# Side-chain swaps in a minibinder against a BFN domain-containing protein

The target was a BFN domain-containing protein from Methanosarcinaceae.

Target sequence: MDIDDYEDFEEIYVKDVYIVDVFSDPTPVVLLENLKGEMLPIYIGHLEALSIGNVIKNISPPRPMAHDLMVNIFDRLEIKIEGVMIDDKVDKVYYARLLVRKDNNIMQFDARPSDCIALALRVGAPIRIRKKVLECSEIEMSRLEGARVMNIFG

Starting minibinder sequence: DKTERVLRRAKREKLREELSSLISTLRMWYKILTEIDNTNGGSDETRRIIKILREIINDLEPKLPSIY

Predicted complex (target, then binder):
Amino acid sequence: MDIDDYEDFEEIYVKDVYIVDVFSDPTPVVLLENLKGEMLPIYIGHLEALSIGNVIKNISPPRPMAHDLMVNIFDRLEIKIEGVMIDDKVDKVYYARLLVRKDNNIMQFDARPSDCIALALRVGAPIRIRKKVLECSEIEMSRLEGARVMNIFG
Amino acid sequence: DKTERVLRRAKREKLREELSSLISTLRMWYKILTEIDNTNGGSDETRRIIKILREIINDLEPKLPSIY
Repeated sequence: MDIDDYEDFEEIYVKDVYIVDVFSDPTPVVLLENLKGEMLPIYIGHLEALSIGNVIKNISPPRPMAHDLMVNIFDRLEIKIEGVMIDDKVDKVYYARLLVRKDNNIMQFDARPSDCIALALRVGAPIRIRKKVLECSEIEMSRLEGARVMNIFG
Repeated sequence: DKTERVLRRAKREKLREELSSLISTLRMWYKILTEIDNTNGGSDETRRIIKILREIINDLEPKLPSIY
């Protein structure tokens, strides 16, 4: 992928992580928000939601989670996480790439958005989203209207 | 008791989800480290960690509960 494609992307931030209960099917969501206030919910797994929630709430769990260990190993091996690109949505699945640097080499790895976000928050790397993907923001937020929202930490 | 069976099933399904999620995360680690090693950015320590990750994944994946 060419760096010139950055013009199609904008920076987005994690606003919250919570559980949404629609039709008795409680499912965790990470909520992303850009500087204009446009919000995008991404459905994720419970373990990934806990991982993201720990960082957002500044919680040090009694044992390290996988993402904590991964960051420590990458730091020791001098592997830098440079950023996250959320660049496509197909059907109901979001696609992300993790940008990784070793020495002067920048590499990209397809990975779940939840893993990418969990890592980016830990190292302070930027998260960017393709503007086209964010176009579904209003529809996806409207689907959450009236839904019961619960705290992920219970 | 139906209520107890429903709760046990829900606990097993949660465990399956958590194990599957962990394996997916470990596979991402493995992919990143092997690519770095293949492009001459690795070290003996990188290769040792790759081996450990492969062994952990190989140990955990057969324990993933199946629907069948």

Every structure and binding effect described here was computed, and none was measured.

## Ile32Phe

The first variant, Ile32Phe in the binder's first helix, was predicted to bind far worse than the starting design, our baseline. Ile32 had rested against the target's Phe74 and Phe109, and with phenylalanine there, the complex could not be modelled reliably. The space beside those two rings probably could not take a third.

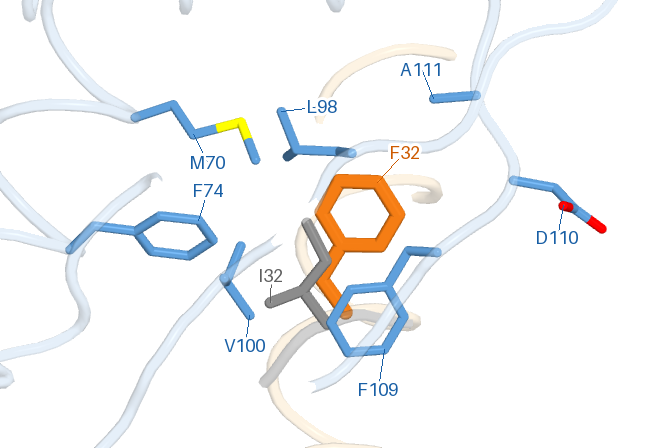
Ile32Phe near target Phe74 and Phe109, with the old side chain gray, the new one orange and target residues blue. Only one of the repeated predictions is pictured each time, with dashes for its possible hydrogen bonds; a bond that most other predictions lack is treated as absent in the text.

## Met28Phe and Lys31Arg

Pairing Met28Phe with Lys31Arg, both in the first helix, was computed to be unfavorable. Phe28 kept methionine's contacts with target Met70, Ala111 and Asp115 and added Leu98 and Leu119. Arg31 traded lysine's packing on target Phe109 for a hydrogen bond to the backbone of Asp110. The contacts did not explain the setback, and this variant could not assign it to either swap. Both were dropped.

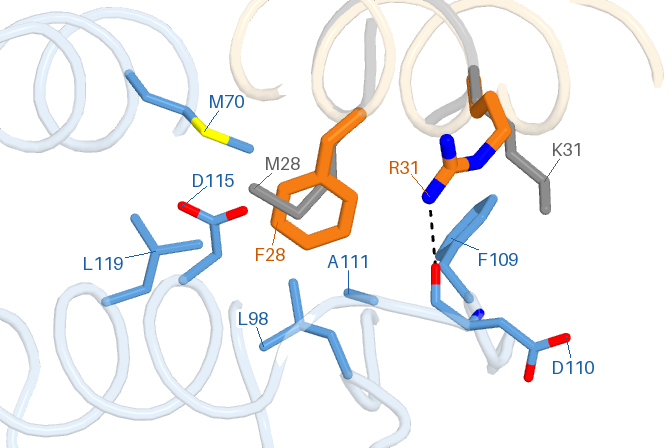
Met28Phe and Lys31Arg with target Met70, Phe109, Asp110 and Asp115.

## Thr39Leu

Thr39Leu, at the end of the first helix, was predicted to leave binding about the same. Threonine had only grazed target Asn105 and Met107, whereas leucine settled against both. Extra packing at this edge apparently mattered little, and Thr39 stayed.

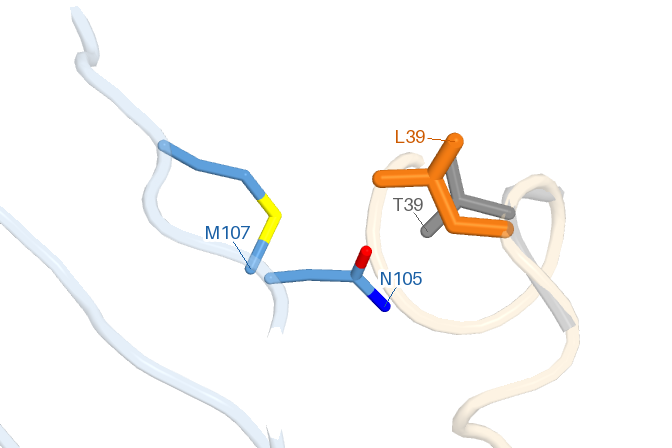
Thr39Leu beside target Asn105 and Met107.

## Ser21Asn

Midway along the first helix, Ser21Asn was predicted to impair binding. Serine had touched target Leu47 and made hydrogen bonds to Glu48 and, through its own backbone, Arg112. Asparagine bonded only to Arg112, although binder Thr25 gained packing on target Asp115. The longer side chain seemed a poorer fit for this polar spot, and serine remained.

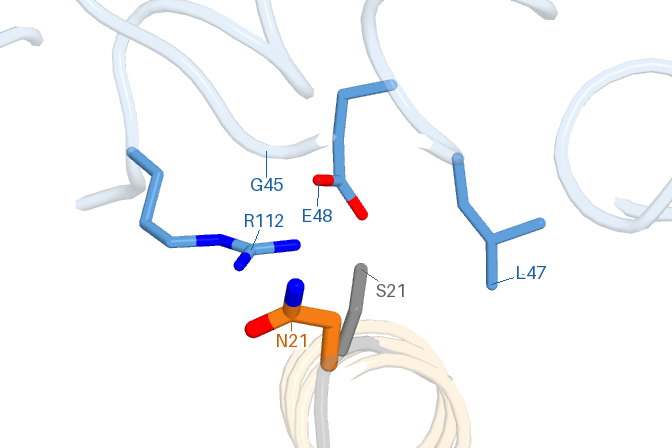
Ser21Asn among target Leu47, Glu48 and Arg112.

## Ile49Leu

In the second helix, the Ile49Leu variant was predicted to bind worse. Isoleucine had lain against target Ile73 and Leu77, while leucine gave no dependable model of the complex. The two side chains are equal in size but branch differently, so shape probably mattered here. The baseline stood.

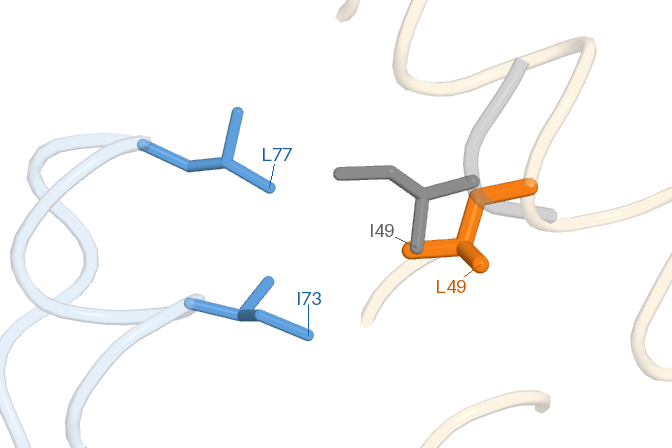
Ile49Leu facing target Ile73 and Leu77.

## Lys31Phe and Glu45Gln

Lys31Phe and Glu45Gln, one in each helix, were together predicted to impair binding. Lys31 had leaned on target Phe109, while Glu45 had formed a salt bridge with target Arg76 and touched Leu77. The variant's placement was too uncertain to read new contacts. Neutral glutamine cannot form that salt bridge, but the new ring could equally have been responsible. Neither swap was kept.

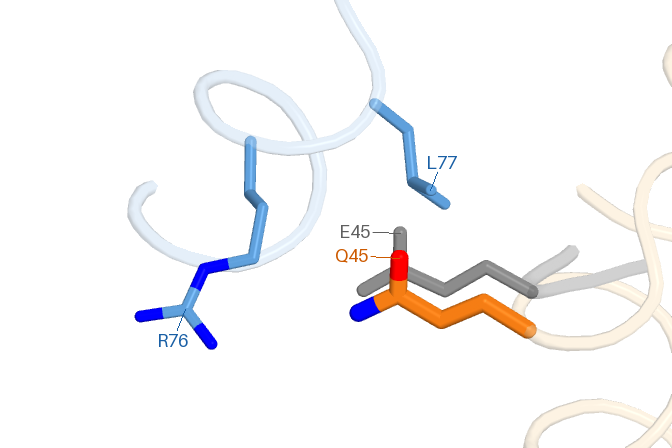
Glu45Gln near target Arg76 and Leu77.

## Ile36Phe

Ile36Phe, late in the first helix, was computed to be strongly unfavorable and was discarded. Isoleucine had nestled among target Ile79, Lys102 and Met107, and no trustworthy bound arrangement emerged with phenylalanine. As at binder position 32, a rigid ring was probably too bulky.

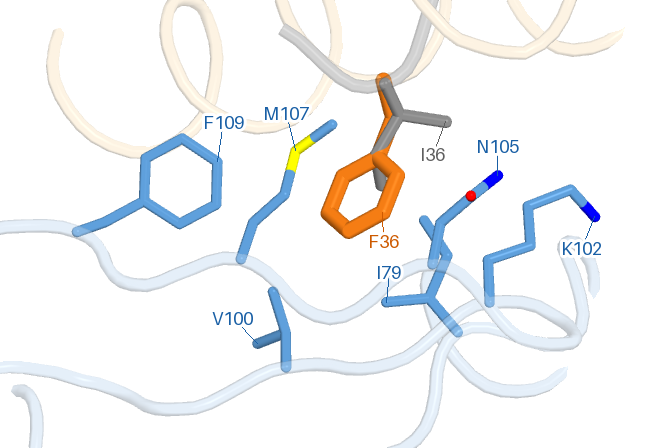
Ile36Phe among target Ile79, Lys102 and Met107.

## Trp29Leu

Trp29Leu, in the first helix, was predicted to improve binding. Tryptophan had contacted target Ala66, Leu69 and Met70. Leucine kept Met70 and met Ile73 and Phe74, farther along the same target helix, while binder Leu33 shifted from target Phe74 to Leu77. The smaller side chain may have let these hydrophobic surfaces mesh more comfortably. This variant became the baseline.

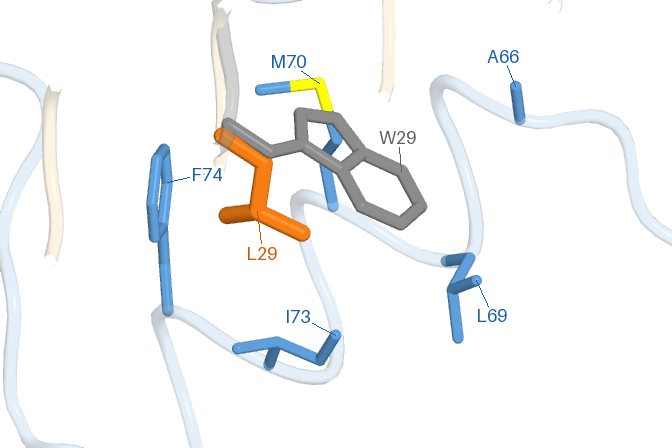
Trp29Leu with target Ala66, Leu69, Met70, Ile73 and Phe74.

## Lys31Arg

On its own, Lys31Arg was computed to be roughly neutral and was not adopted. Lysine by now only brushed target Phe109, and arginine again bonded to the backbone of target Asp110. This pointed to Met28Phe as the likelier problem in the earlier pair, though the baseline had since changed.

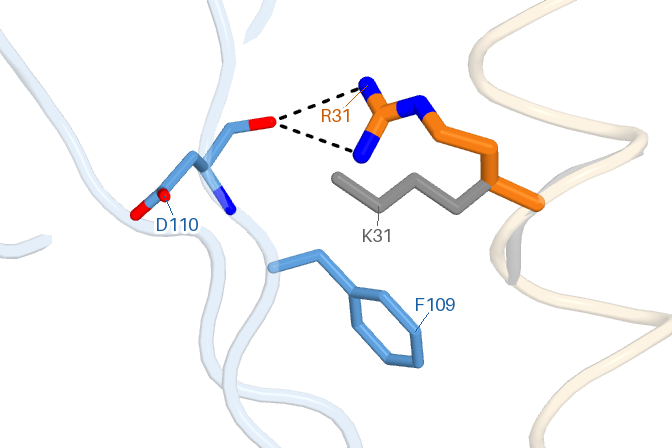
Lys31Arg beside target Phe109 and Asp110.

## Ile36Val

The Ile36Val variant was predicted to bind about as well as the baseline. Valine preserved the contacts with target Ile79, Lys102 and Met107. Binder Lys31 gained packing on target Phe109, as did binder Leu33 on target Ile73 and Phe74. The site seemed to tolerate a smaller branched side chain far better than a ring, but Ile36 stayed.

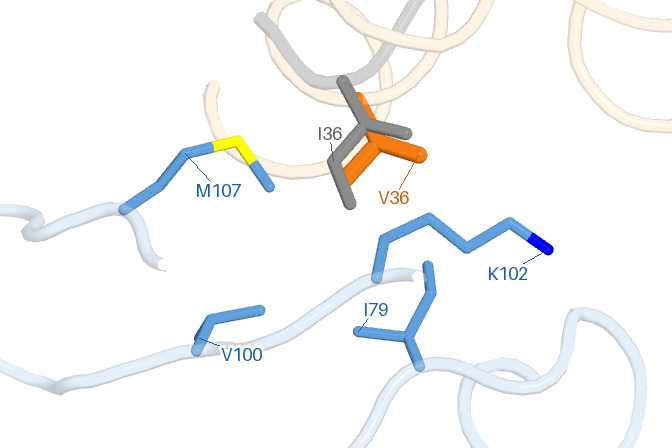
Ile36Val with target Ile79, Val100, Lys102 and Met107.

## Lys14Arg

Earlier in the first helix, Lys14Arg was computed to be favorable. Lysine had lacked a stable partner, whereas arginine lay against target His46 and hydrogen-bonded to it. Its flat guanidinium group can do both at once, which may explain the gain. Binder Ser24 also acquired a hydrogen bond to target Arg112, while binder Thr25 lost contact with target Ala66. Arg14 joined Leu29 in the baseline.

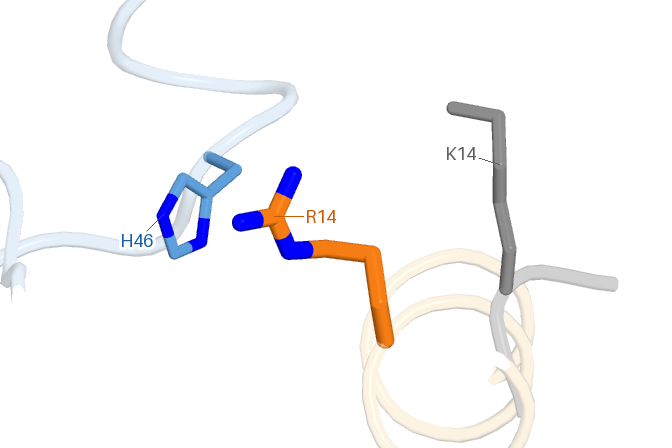
Lys14Arg next to target His46.

## Thr39Ala

Thr39Ala made no appreciable difference to predicted binding. Both side chains merely skimmed target Asn105. With larger and smaller replacements alike coming out neutral, this position appeared to contribute little, and threonine was retained.

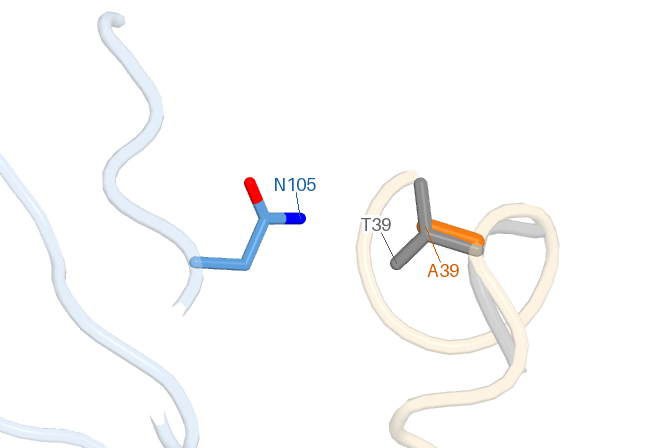
Thr39Ala near target Asn105.

## Ile36Val again

Repeated with Arg14 in place, Ile36Val was once more computed to be about neutral. Valine held the same target partners as isoleucine. Binder Leu33 and Thr39 picked up packing on target Ile73 and Asn105, respectively, and binder Asn40 bonded to the backbone of target Lys102. These additions brought no clear benefit, so the baseline was unchanged.

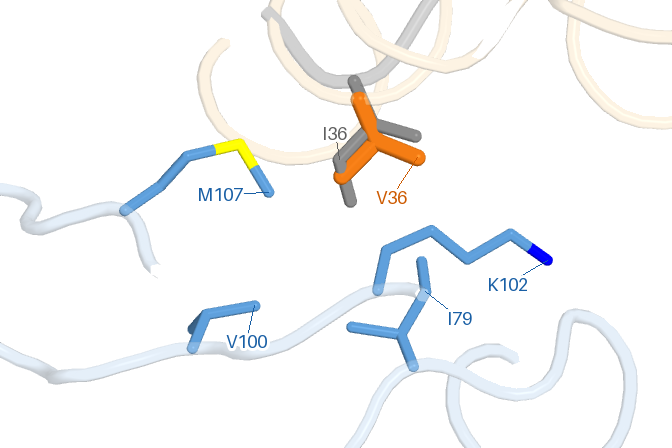
Ile36Val among target Ile79, Val100, Lys102 and Met107.

## Ser24Thr and Pro62Ala

The variant combining Ser24Thr in the first helix with Pro62Ala in the second was predicted to bind better. Thr24 packed against target Arg112 where serine had made a hydrogen bond, and binder Thr25 gained packing on target Asp115. Binder position 62 had no lasting target contact either way, but replacing proline may have steadied its helix. Either swap could have supplied the gain, and both were carried forward.

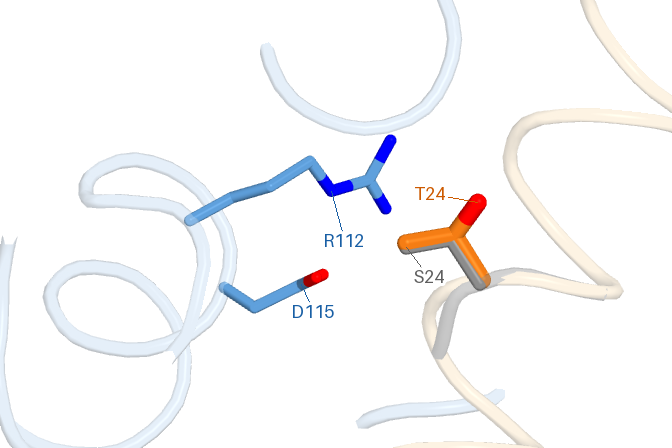
Ser24Thr with target Arg112 and Asp115.

## Glu4Phe

Near the binder's N-terminus, Glu4Phe was predicted to leave binding essentially unchanged. Neither side chain engaged the target consistently, so the hydrophobic ring presumably had nothing there to bury against. Glu4 stayed.

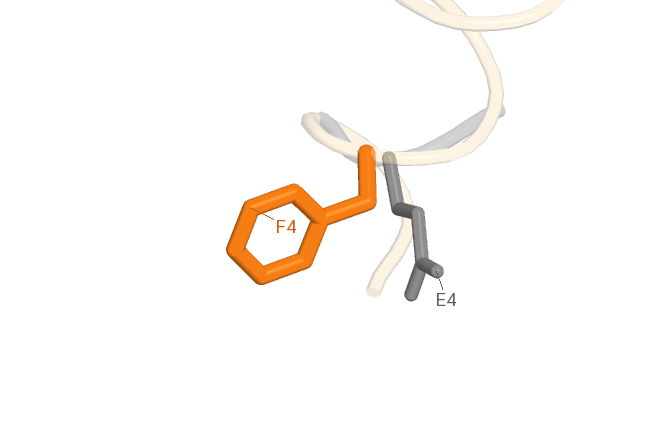
Glu4Phe, with no target residue close enough to be drawn.

## Asn40Glu

Asn40Glu, in the loop between the binder's helices, was computed to be roughly neutral and was left out. Asparagine had no persistent partner in this baseline. Glutamate hydrogen-bonded to target Asn105 but brought its negative charge near target Asp103, and the two effects may have cancelled.

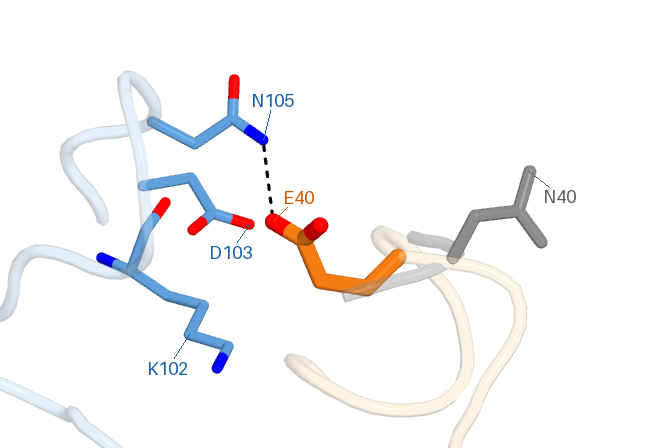
Asn40Glu near target Lys102, Asp103 and Asn105.

## Met28Leu and Arg54Gln

With Met28Leu in the first helix and Arg54Gln in the second, predicted binding stayed about level. Leucine kept target Met70 and Ala111 but lost Leu98, Asp115 and Leu119, while binder Ile32 gained target Val100. Binder position 54 made no sustained contact before or after. Methionine's longer reach seemed dispensable, at least in this pairing, and neither swap was adopted.

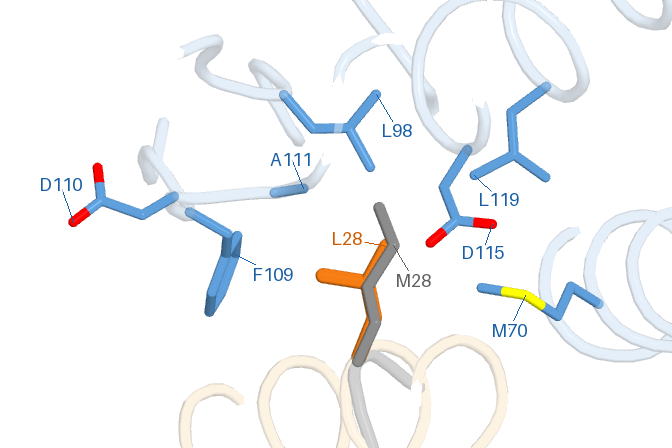
Met28Leu among target Met70, Leu98, Ala111, Asp115 and Leu119.

## The resulting design

The best design carried Lys14Arg, Ser24Thr, Trp29Leu and Pro62Ala. It was predicted to bind far better than the start, with a confidently modelled interface.

Final sequence: DKTERVLRRAKRERLREELSSLITTLRMLYKILTEIDNTNGGSDETRRIIKILREIINDLEAKLPSIY

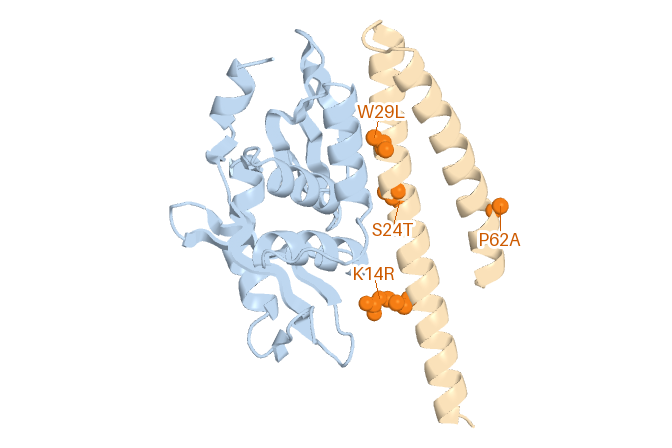
The whole final complex, with the target pale blue, the binder pale orange and side chains that differ from the start as orange spheres.

## What this target wants from a binder

The predictions favored a hydrophobic core of moderately sized, nonaromatic side chains. Binder Met28, Leu29 and Ile32 together covered target Met70, Phe74 and Phe109. Binder Ile36 sat among target Ile79, Lys102 and Met107, and binder Ile49 met target Ile73 and Leu77. Valine was tolerated at binder position 36, as was leucine at 28 within a paired swap.

Around that core, the favored design used arginine at 14 and glutamate at 17 to engage target His46, with arginine packing and glutamate supplying the hydrogen bonds in the final model. Small hydroxyl side chains at binder positions 21, 24 and 25 met the target's charged Glu48, Arg112 and Asp115, although Thr24 was only tested together with Ala62. Binder Glu45 kept its salt bridge to target Arg76.

Within the binder, the predictions argued most strongly against phenylalanine at 32 or 36. They also disfavored tryptophan at 29, asparagine at 21, leucine at 49 and probably phenylalanine at 28. Swaps at 4, 39 and 40 offered little, even when they added contacts, so fit appeared to matter more than bulk.